Seeing how mutations change a nanobody's fit to a UDP-glycosyltransferase

The target is a UDP-glycosyltransferase domain-containing protein from Pentapetalae: MYLRAISCLKVQAYGKKTPNVSNGLIKGNPTSVVYVNYGSITVMSDQHLKEFAWGLANSKHTFLWIVRPDVVMGDSAILPEEFFEETKDRGLLTSWCPQDKVLAHPSIGAFLTHCGWNSTLESVSAGVPIICWPFFAEQQTNCRYAYTTWEIGVEVNEDVKRHEIEALVKEMMEGEKGKAMRQKAREWKKKAMEATDFKGSSYKNFERFIKEALLISE

The starting nanobody, numbered sequentially rather than by an antibody scheme: QLQLVESGGGLVQPGGSLRLSCEASGFTQSHNGMGWYRQAPGKQRELVAFITTSGALSYADSVKGRFTISRDNAKNTVYLQMNSLRPEDTAIYYCAAWINRIPRYRFYWGKGTPVTVSS

Modelled complex:
């Protein structure tokens, strides 16, 4: 129901103004919103944050970005007022949302993530392709399977550049390759649901199916 | 060596036209994206027009209806036809190309060609 998505989008919005992100998410403009969450572990430098932010802004797409409050508020805020003015009608930054429910919303077209295992599973279960920037070996392995085996992802270069982020987001949201990745993600979602429904669905069965798919591809 | 060389820039009066070319060498002709970016003095580089790796076209709002991006795969060349030029189009124009070298896109940039629109 729309009320939960609205509640998520209203929590601690930073530099927010109009609810255009909420409208995209609520009104079912399919695959129109970029969801961004790099997790609670911050190894992202101030410069990386600026490059991601401006790459996302320059893509001109609607976005929901989960960030710590200290990135956008207070004397140590990293993002300038110009960024919020540029994105005022299409960008929402907040500290929290129910990720599994947000990813399940039909408005979400792509997920920018560090590819932690739980986030990877949530994206596959939601049928959402990923743009990965991993920090640690497990995340790098998850990213590798996303783009090689499952064909639902692409990785950001370690040296984050805003024009490259812009291009990746536009390739994913506007291009036929992005459309193909979304189709593949939906196929994986369907396969996983069918496998777990036959055996009595659970998170464990879904996780096991995904791990078995990885072993088969090896 | 992967190289991008822009040409076709210059001085033109408002309302005029220019055609920019970007010759690519060392690229295979399929499966790469290409785009034109511009940077005015004191401003950040911005996307002007773009061809996805699958061939879909995208334009900045400020140039829609005036600029056309196209590609000639036989010559490994991308073009930007710029019509109805305005003083705010004055910038250095850069060609970019990218290829998915799984897991990441590799990005390549030209050196740029200047465009000045003034009376």
């Amino acid at each position: 129901m729309y009320l939960r998505a609205i509640s998520c989008l209203k929590v601690q919005a930073y530099g927010k103004k109009t609810p255009n992100v909420s409208n995209g998410l609520i009104k079912g403009n399919p695959t129109s919103v970029v969801y961004v969450n790099y997790g609670s572990i911050t190894v992202m430098s101030d410069q990386h944050l600026k490059e991601f932010a401006w790459g996302l802004a320059n893509s001109k797409h609607t976005f929901l970005w989960i960030v710590r409050p200290d990135v956008v508020m207070g004397d140590s805020a990293i993002l300038p007022e110009e960024f919020f003015e540029e994105t005022k009608d299409r960008g929402l930054l907040t500290s929290w949302c129910p990720q599994d429910k947000v990813l399940a919303h039909p408005s979400i077209g792509a997920f920018l993530t560090h590819c932690g295992w739980n986030s990877t599973l949530e994206s596959v279960s939601a049928g959402v392709p990923i743009i990965c920037w991993p920090f640690f070996a497990e995340q790098q392995t998850n990213c590798r399977y996303a783009y090689t085996t499952w064909e639902i992802g692409v990785e950001v270069n370690e040296d984050v550049k805003r024009h490259e982020i812009e291009a990746l987001v536009k390739e994913m949201m506007e291009g036929e390759k992005g459309k193909a990745m979304r189709q593949k993600a939906r196929e994986w979602k369907k396969k996983a649901m069918e496998a777990t429904d036959f055996k009595g669905s659970s998170y464990k069965n879904f996780e096991r199916f995904i791990k078995e798919a990885l072993l088969i591809s090896e | 060596q992967l190289q991008l060389v822009e040409s076709g820039g210059g001085l033109v009066q408002p309302g005029g036209s220019l055609r920019l070319s970007c010759e690519a060498s060392g690229f295979t002709q399929s499966h790469n994206g290409m785009g034109w970016y511009r940077q005015a003095p004191g401003k950040q580089r911005e996307l002007v027009a773009f061809i996805t790796t699958s061939g879909a076209l995208s334009y900045a709002d400020s140039v829609k209806g005036r600029f056309t991006i196209s590609r000639d795969n036989a010559k490994n060349t991308v073009y930007l036809q710029m019509n109805s030029l305005r003083p705010e189009d004055t910038a250095i124009y850069y060609c970019a190309a990218w290829i998915n070298r799984i897991p990441r896109y590799r990005f390549y940039w030209g050196k740029g060609t200047p465009v000045t629109v003034s009376s």

Every structure and effect on binding here is computed rather than measured, and reflects how a structure prediction model judges the interface.

Does serine in place of the nanobody's Ala56 raise binding? It doesn't; predicted binding falls sharply. Ala56, in the CDR2 loop, only grazes the target's Glu174 and Gly175, yet the serine variant cannot be placed reliably on the target. Such light contacts don't explain so large a loss. The starting sequence remains the working design.

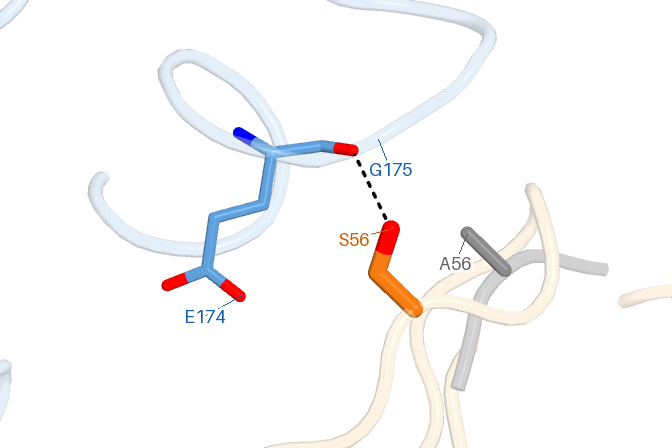
Serine in place of Ala56 near the target's Glu174 and Gly175, with the old side chain gray, the new one orange and target residues blue. Dashes in these pictures mark polar contacts in a single prediction; the text goes by what most predictions agree on, which may be fewer bonds.

Is glycine in place of Pro103, in CDR3, harmful or helpful to the complex? Very harmful, by prediction. Pro103 rests against the target's Tyr147 and Glu155, and its backbone hydrogen-bonds to that of Glu155, which lies in a strand. With glycine, no convincing complex emerges. Proline's ring may both supply contact surface and hold the loop in shape for that pairing, so the working design keeps it.

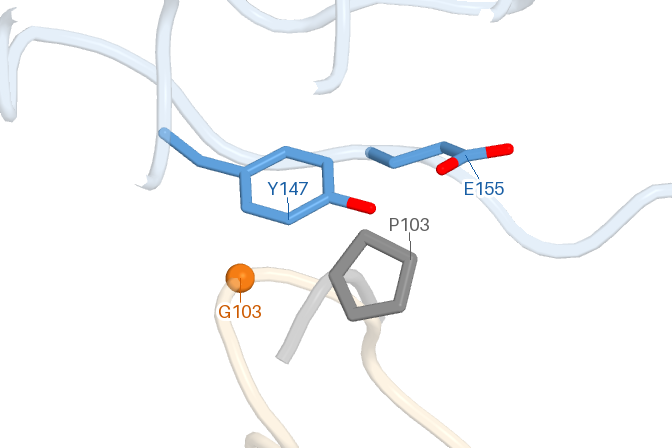
Glycine in place of Pro103, beside the target's Tyr147 and Glu155.

What happens to target engagement with glycines in place of both Ile102 and Pro103? It is expected to be much weaker. Both original CDR3 residues lean on the target's Tyr147, and without them the nanobody's position is uncertain. Adjacent glycines probably loosen the loop, but losing Pro103 is already costly alone, so this trial says little about Ile102. Neither mutation is kept.

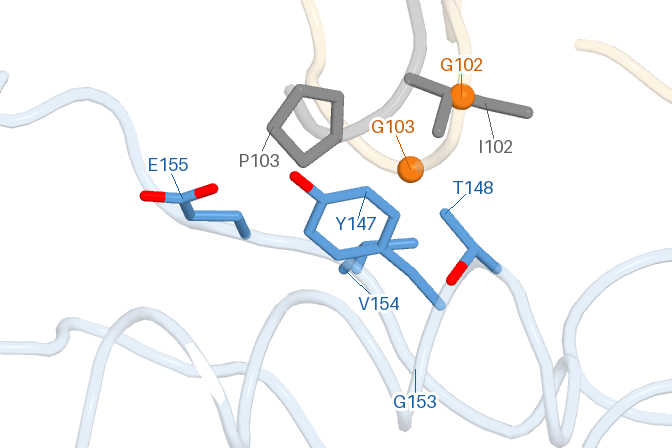
Glycines in place of Ile102 and Pro103, with the target's Tyr147, Thr148 and Gly153 to Glu155.

Would you agree that asparagine in place of Pro103, with histidine in place of Arg104, makes a better binder? The prediction disagrees: it binds far worse, with no dependable docking, and is set aside. Arg104, in CDR3, forms a salt bridge with the target's Glu155 and touches Asn157. Histidine, shorter and mostly uncharged, is an unlikely substitute, though the missing proline could account for the result too.

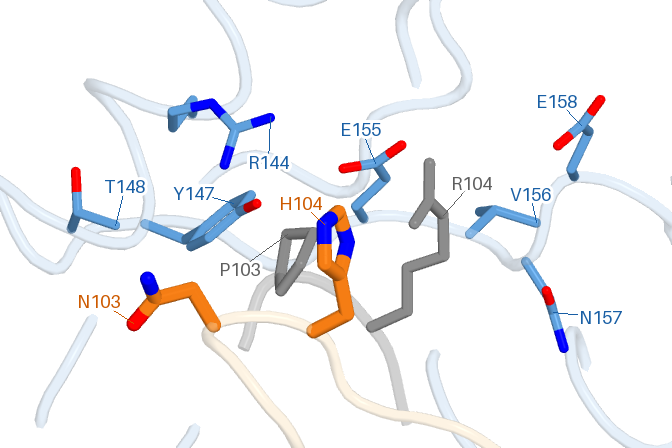
Asparagine in place of Pro103 and histidine in place of Arg104, near target residues including Tyr147, Glu155 and Asn157.

Is the variant with isoleucine in place of Thr53 a stronger binder? No, it is predicted to be far weaker. Thr53, in CDR2, hydrogen-bonds to the target's helical Glu171 through both its backbone and its side chain. Isoleucine replaces the hydroxyl with extra hydrocarbon, plausibly a poor neighbor for a carboxylate, and the variant finds no clear binding position. Threonine stays.

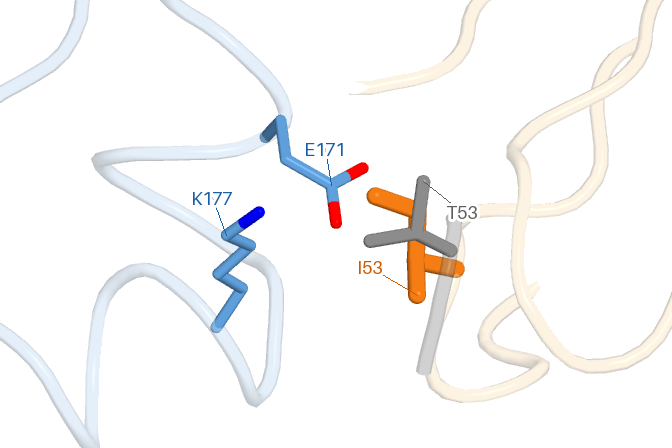
Isoleucine in place of Thr53, with the target's Glu171 and Lys177.

Does serine in place of Ala56, together with glycine in place of Ile102, raise binding? It doesn't; it lowers predicted binding. The pair alters CDR2's faint contact with the target's Glu174 and Gly175 and removes a CDR3 side chain from Tyr147. The resulting complex is too uncertain to show why the loss is milder than with the serine alone. The working design is unchanged.

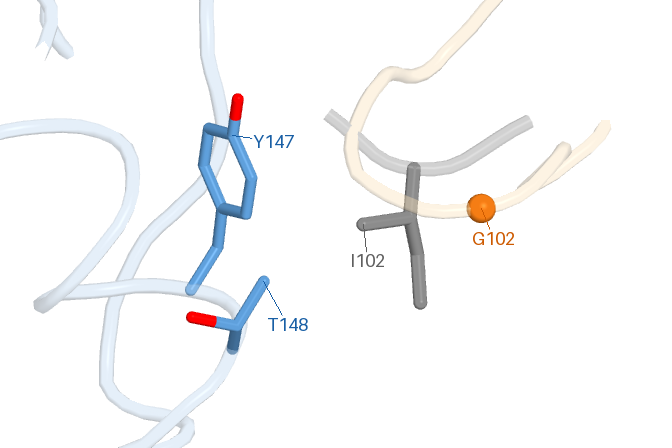
Glycine in place of Ile102, beside the target's Tyr147 and Thr148.

Does asparagine in place of Trp98 help or harm the complex? It does great harm to modelled binding and is dropped. Trp98, in CDR3, donates a hydrogen bond to the target's Glu171. Asparagine can be a donor too, but it is much shorter and has little nonpolar surface. Either shortcoming might matter, although there is no trustworthy structure of the variant to check.

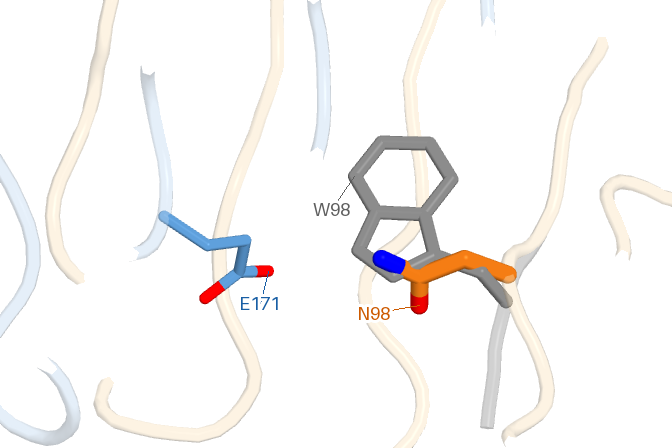
Asparagine in place of Trp98 near the target's Glu171, with the variant laid onto the earlier design's pose.

What would you predict for valine in place of Thr52 and phenylalanine in place of Tyr105? Much weaker engagement is the computed answer. Thr52, in CDR2, lies against the target's Glu171 and Gly175. Tyr105, in CDR3, contacts Val154, Leu168 and Glu171, and its backbone hydrogen-bonds to Asn157. Each mutation removes a hydroxyl while roughly preserving shape, yet the variant has no settled placement. The contacts don't reveal which matters, and both are discarded.

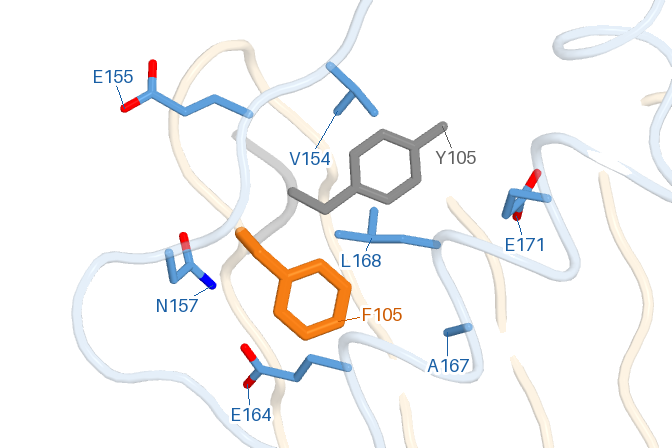
Phenylalanine in place of Tyr105, laid onto the earlier design's pose, among target residues including Val154, Asn157, Leu168 and Glu171.

Is it fair to claim that histidine in place of Pro103 improves on the working design? No, it is predicted to bind far worse. The proline's contacts with the target's Tyr147 and Glu155 give way to an unreliable complex. Glycine, histidine and, alongside another mutation, asparagine have all fared badly here, suggesting that this spot depends on proline's particular shape and rigidity. Pro103 remains.

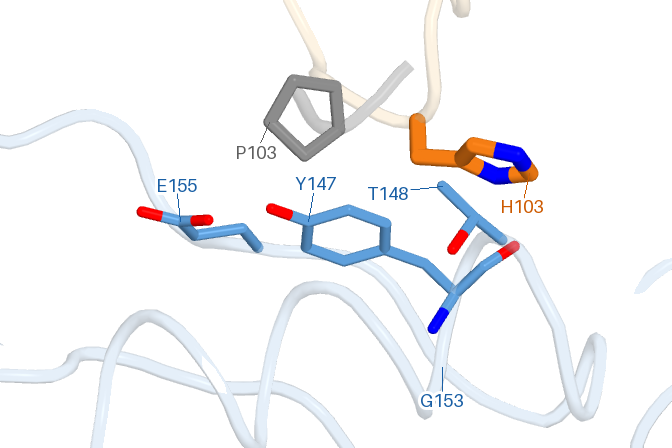
Histidine in place of Pro103, laid onto the earlier design's pose, with the target's Tyr147, Thr148, Gly153 and Glu155.

Does leucine in place of Trp98 make a stronger binder? Yes, it is predicted to be stronger. The tryptophan's hydrogen bond to the target's Glu171 disappears, and leucine instead nestles against Ala167 and Glu171, a helical turn apart. CDR2 adjusts too: Thr53 gains a hydrogen bond to the backbone of the target's Glu176, while Ser54 moves its bond from that backbone to Glu174's. Given asparagine's result, compact nonpolar packing seems a likelier explanation than smaller size alone. Leu98 joins the working design.

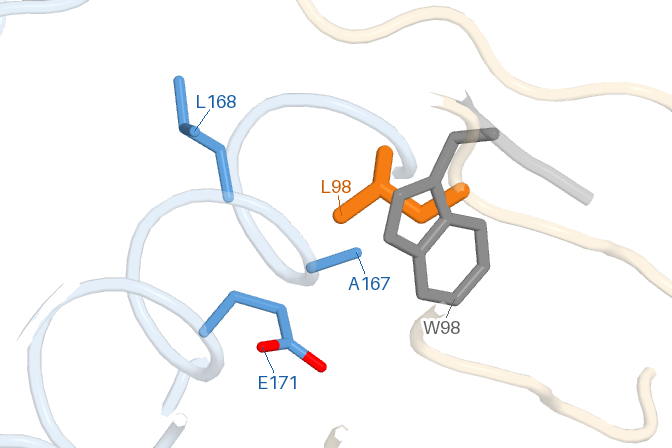
Leucine in place of Trp98, with the target's Ala167, Leu168 and Glu171.

With Leu98 present, does serine in place of Ala56 raise binding? It doesn't; predicted binding is about flat. Ala56 now sits against the target's Glu174, and serine keeps that contact while adding a hydrogen bond. The bond may only repay the cost of displacing water. Alanine stays, but the contrast with the first trial shows how much a mutation's effect can depend on the rest of the design.

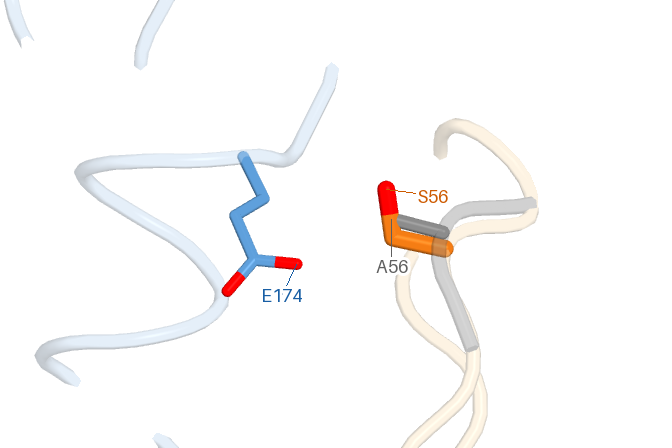
Serine in place of Ala56, beside the target's Glu174.

Are isoleucine in place of Asn100 and glycine in place of Ile102 harmful or helpful together? Very helpful, according to the prediction. In CDR3, Asn100 hardly reaches the target's Lys177, whereas Ile100 lies against it and hydrogen-bonds to it through the nanobody's backbone. Lysine's long hydrocarbon stem can suit a nonpolar neighbor. Gly102 gives up the contact with the target's Tyr147 and just brushes Gly153 and Met181.

Nearby, the nanobody's Tyr105 gains contact with Val156 and Asn157 and a hydrogen bond to the latter's backbone, while Arg104 loses some packing. The loop may be settling into a better fit, but neither mutation can take sole credit. Both enter the working design.

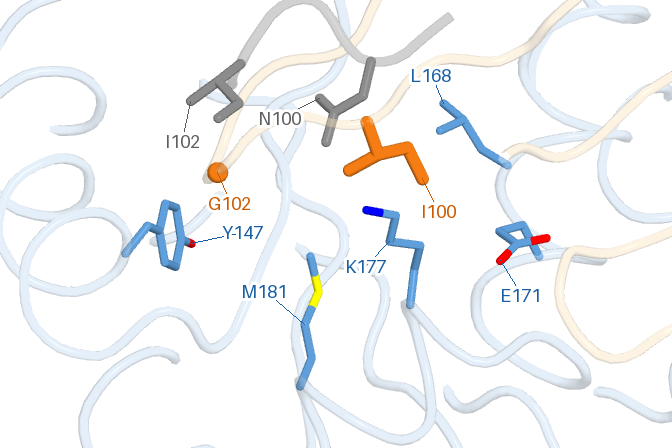
Isoleucine in place of Asn100 and glycine in place of Ile102, near target residues including Tyr147, Lys177 and Met181.

How does engagement respond to histidine in place of Thr53 and glutamate in place of Ile100? It is expected to weaken greatly. Glu100 forms a salt bridge with the target's Lys177, but the backbone hydrogen bond there is gone. His53 makes no lasting contact, where threonine bonded to Glu171 and Glu176. The nanobody shifts, and its Leu47 and Phe50 lose their hold on the target's helix. An attractive charge pair apparently cannot offset all this, and neither mutation is kept.

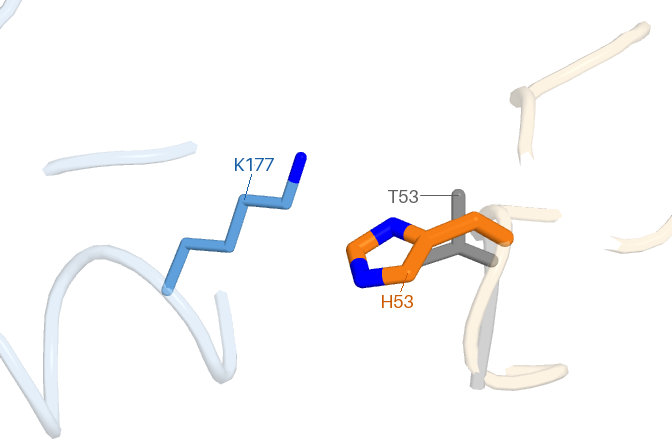
Histidine in place of Thr53 near the target's Lys177, with the old binder laid onto the new pose.

Would you agree that arginine in place of Thr53 and isoleucine in place of Ser58 make a better binder? The computed result is a far worse one, with no credible docking, so the working design stands. Arginine might seem suited to the target's Glu171 and Glu176, but it probably cannot reproduce threonine's close hydrogen bonds. Isoleucine also removes the hydroxyl that Ser58, further along CDR2, offers to the target's Lys170. Either could be responsible.

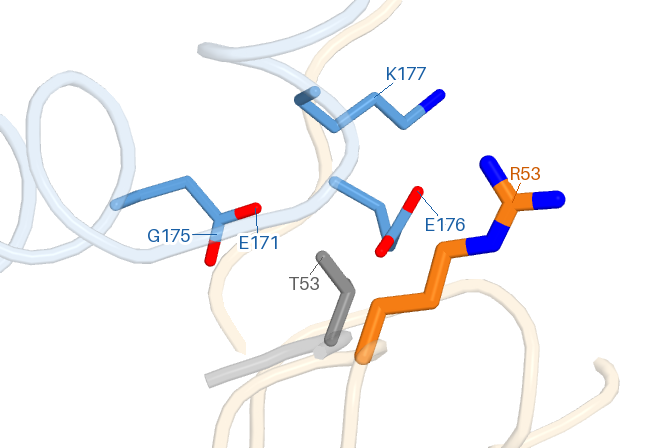
Arginine in place of Thr53, with the target's Glu171, Gly175, Glu176 and Lys177.

Is the variant with isoleucine in place of Phe50 and threonine in place of Ile100 a stronger binder? No, it is modelled as much weaker. Phe50, in CDR2, spans the target's Ala167 and Lys170, while isoleucine reaches only Lys170. Thr100 preserves the contacts with Lys177 and adds a side-chain hydrogen bond. That casts suspicion on the lost aromatic ring, although the trial doesn't separate the mutations. Both are left behind.

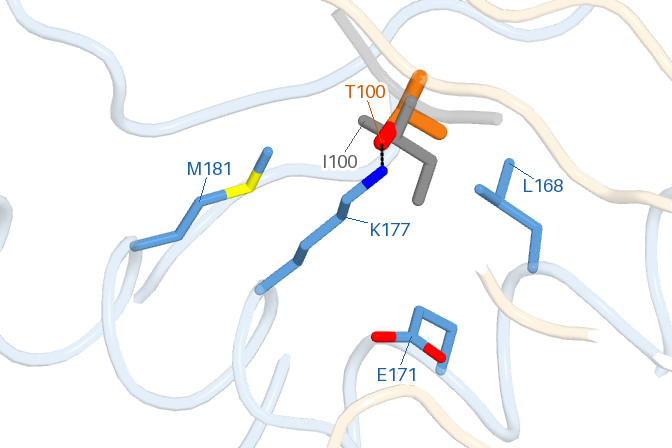
Threonine in place of Ile100, with the target's Leu168, Glu171, Lys177 and Met181.

Do phenylalanine in place of Leu98 and valine in place of Tyr105 raise binding? They don't; predicted binding drops steeply, and the complex is no longer well defined. Leu98 fits against the target's Ala167, Leu168 and Glu171, where a ring may sit awkwardly. Valine lacks both tyrosine's reach, across Val154, Val156 and Leu168, and its hydroxyl for the Asn157 backbone. The working design takes neither.

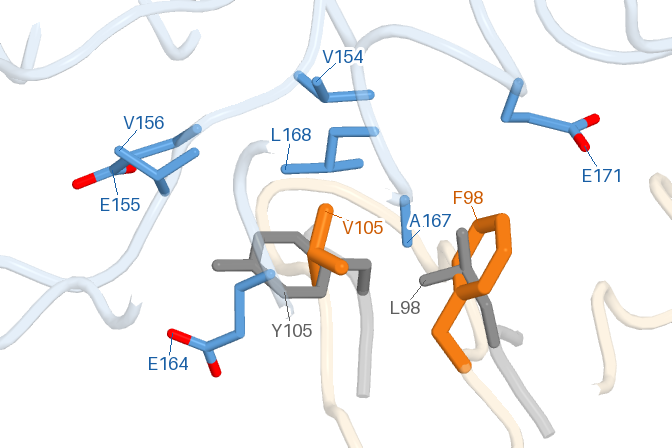
Phenylalanine in place of Leu98 and valine in place of Tyr105, among target residues including Val154, Val156, Ala167 and Leu168.

What follows from histidine in place of Gly33, in CDR1, and isoleucine in place of Tyr105? Much weaker predicted engagement. Gly33 scarcely meets the target's Glu171, while histidine hydrogen-bonds to it and touches Ala167. Ile105 keeps the nonpolar contacts but loses those with Asn157, hydrogen bond included. The nanobody's Phe50, Thr52 and Thr53 also lose some existing packing, so histidine may crowd CDR2, the tyrosine may be missed, or both. Neither mutation is carried forward.

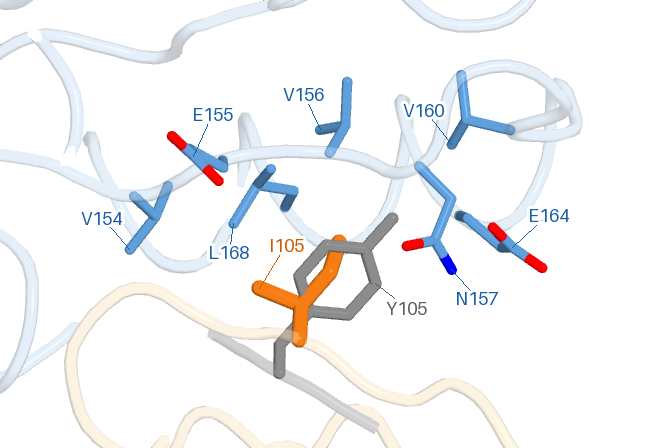
Isoleucine in place of Tyr105, among target residues including Val154, Val156, Asn157 and Leu168.

The best design of the series, predicted to bind far better than the start, has leucine in place of Trp98, isoleucine in place of Asn100 and glycine in place of Ile102: QLQLVESGGGLVQPGGSLRLSCEASGFTQSHNGMGWYRQAPGKQRELVAFITTSGALSYADSVKGRFTISRDNAKNTVYLQMNSLRPEDTAIYYCAALIIRGPRYRFYWGKGTPVTVSS

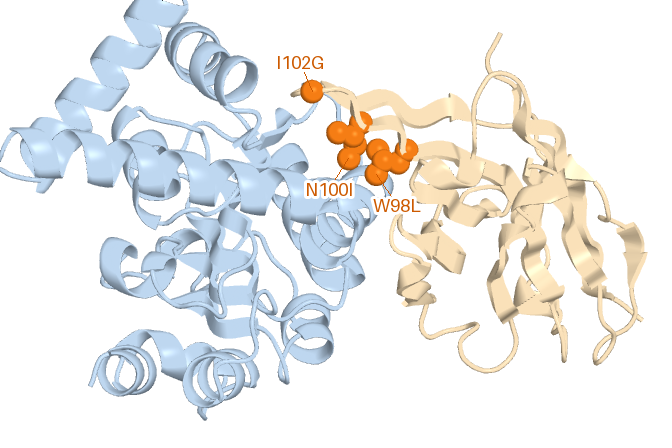
The whole final complex, with the target pale blue, the nanobody pale orange and side chains that differ from the start as orange spheres.

The predictions favor a binder that covers the target's helix from His163 to Glu171 with well-fitted nonpolar and aromatic side chains. The nanobody's Phe50, Leu98 and Phe107 gather around Ala167, while its framework residues Tyr37 and Trp109 meet His163. At the acidic stretch from Glu171 to Glu176, they favor small hydroxyl-bearing residues, especially Thr53, with Ser54 beside it.

In CDR3, the favored arrangement has Ile100 against the target's Lys177, accompanied by Gly102. Pro103 pairs with the backbone of Glu155, Arg104 answers its charge, and Tyr105 covers the Val154, Val156 and Leu168 patch while bonding to Asn157. Every variant replacing Thr53, Pro103 or Tyr105 fares much worse, though Tyr105 is never changed alone. The predictions therefore argue against bulk at binder position 53, a small polar residue at 98, giving up proline at 103, and adding a hydrogen bond or salt bridge at the expense of the surrounding fit.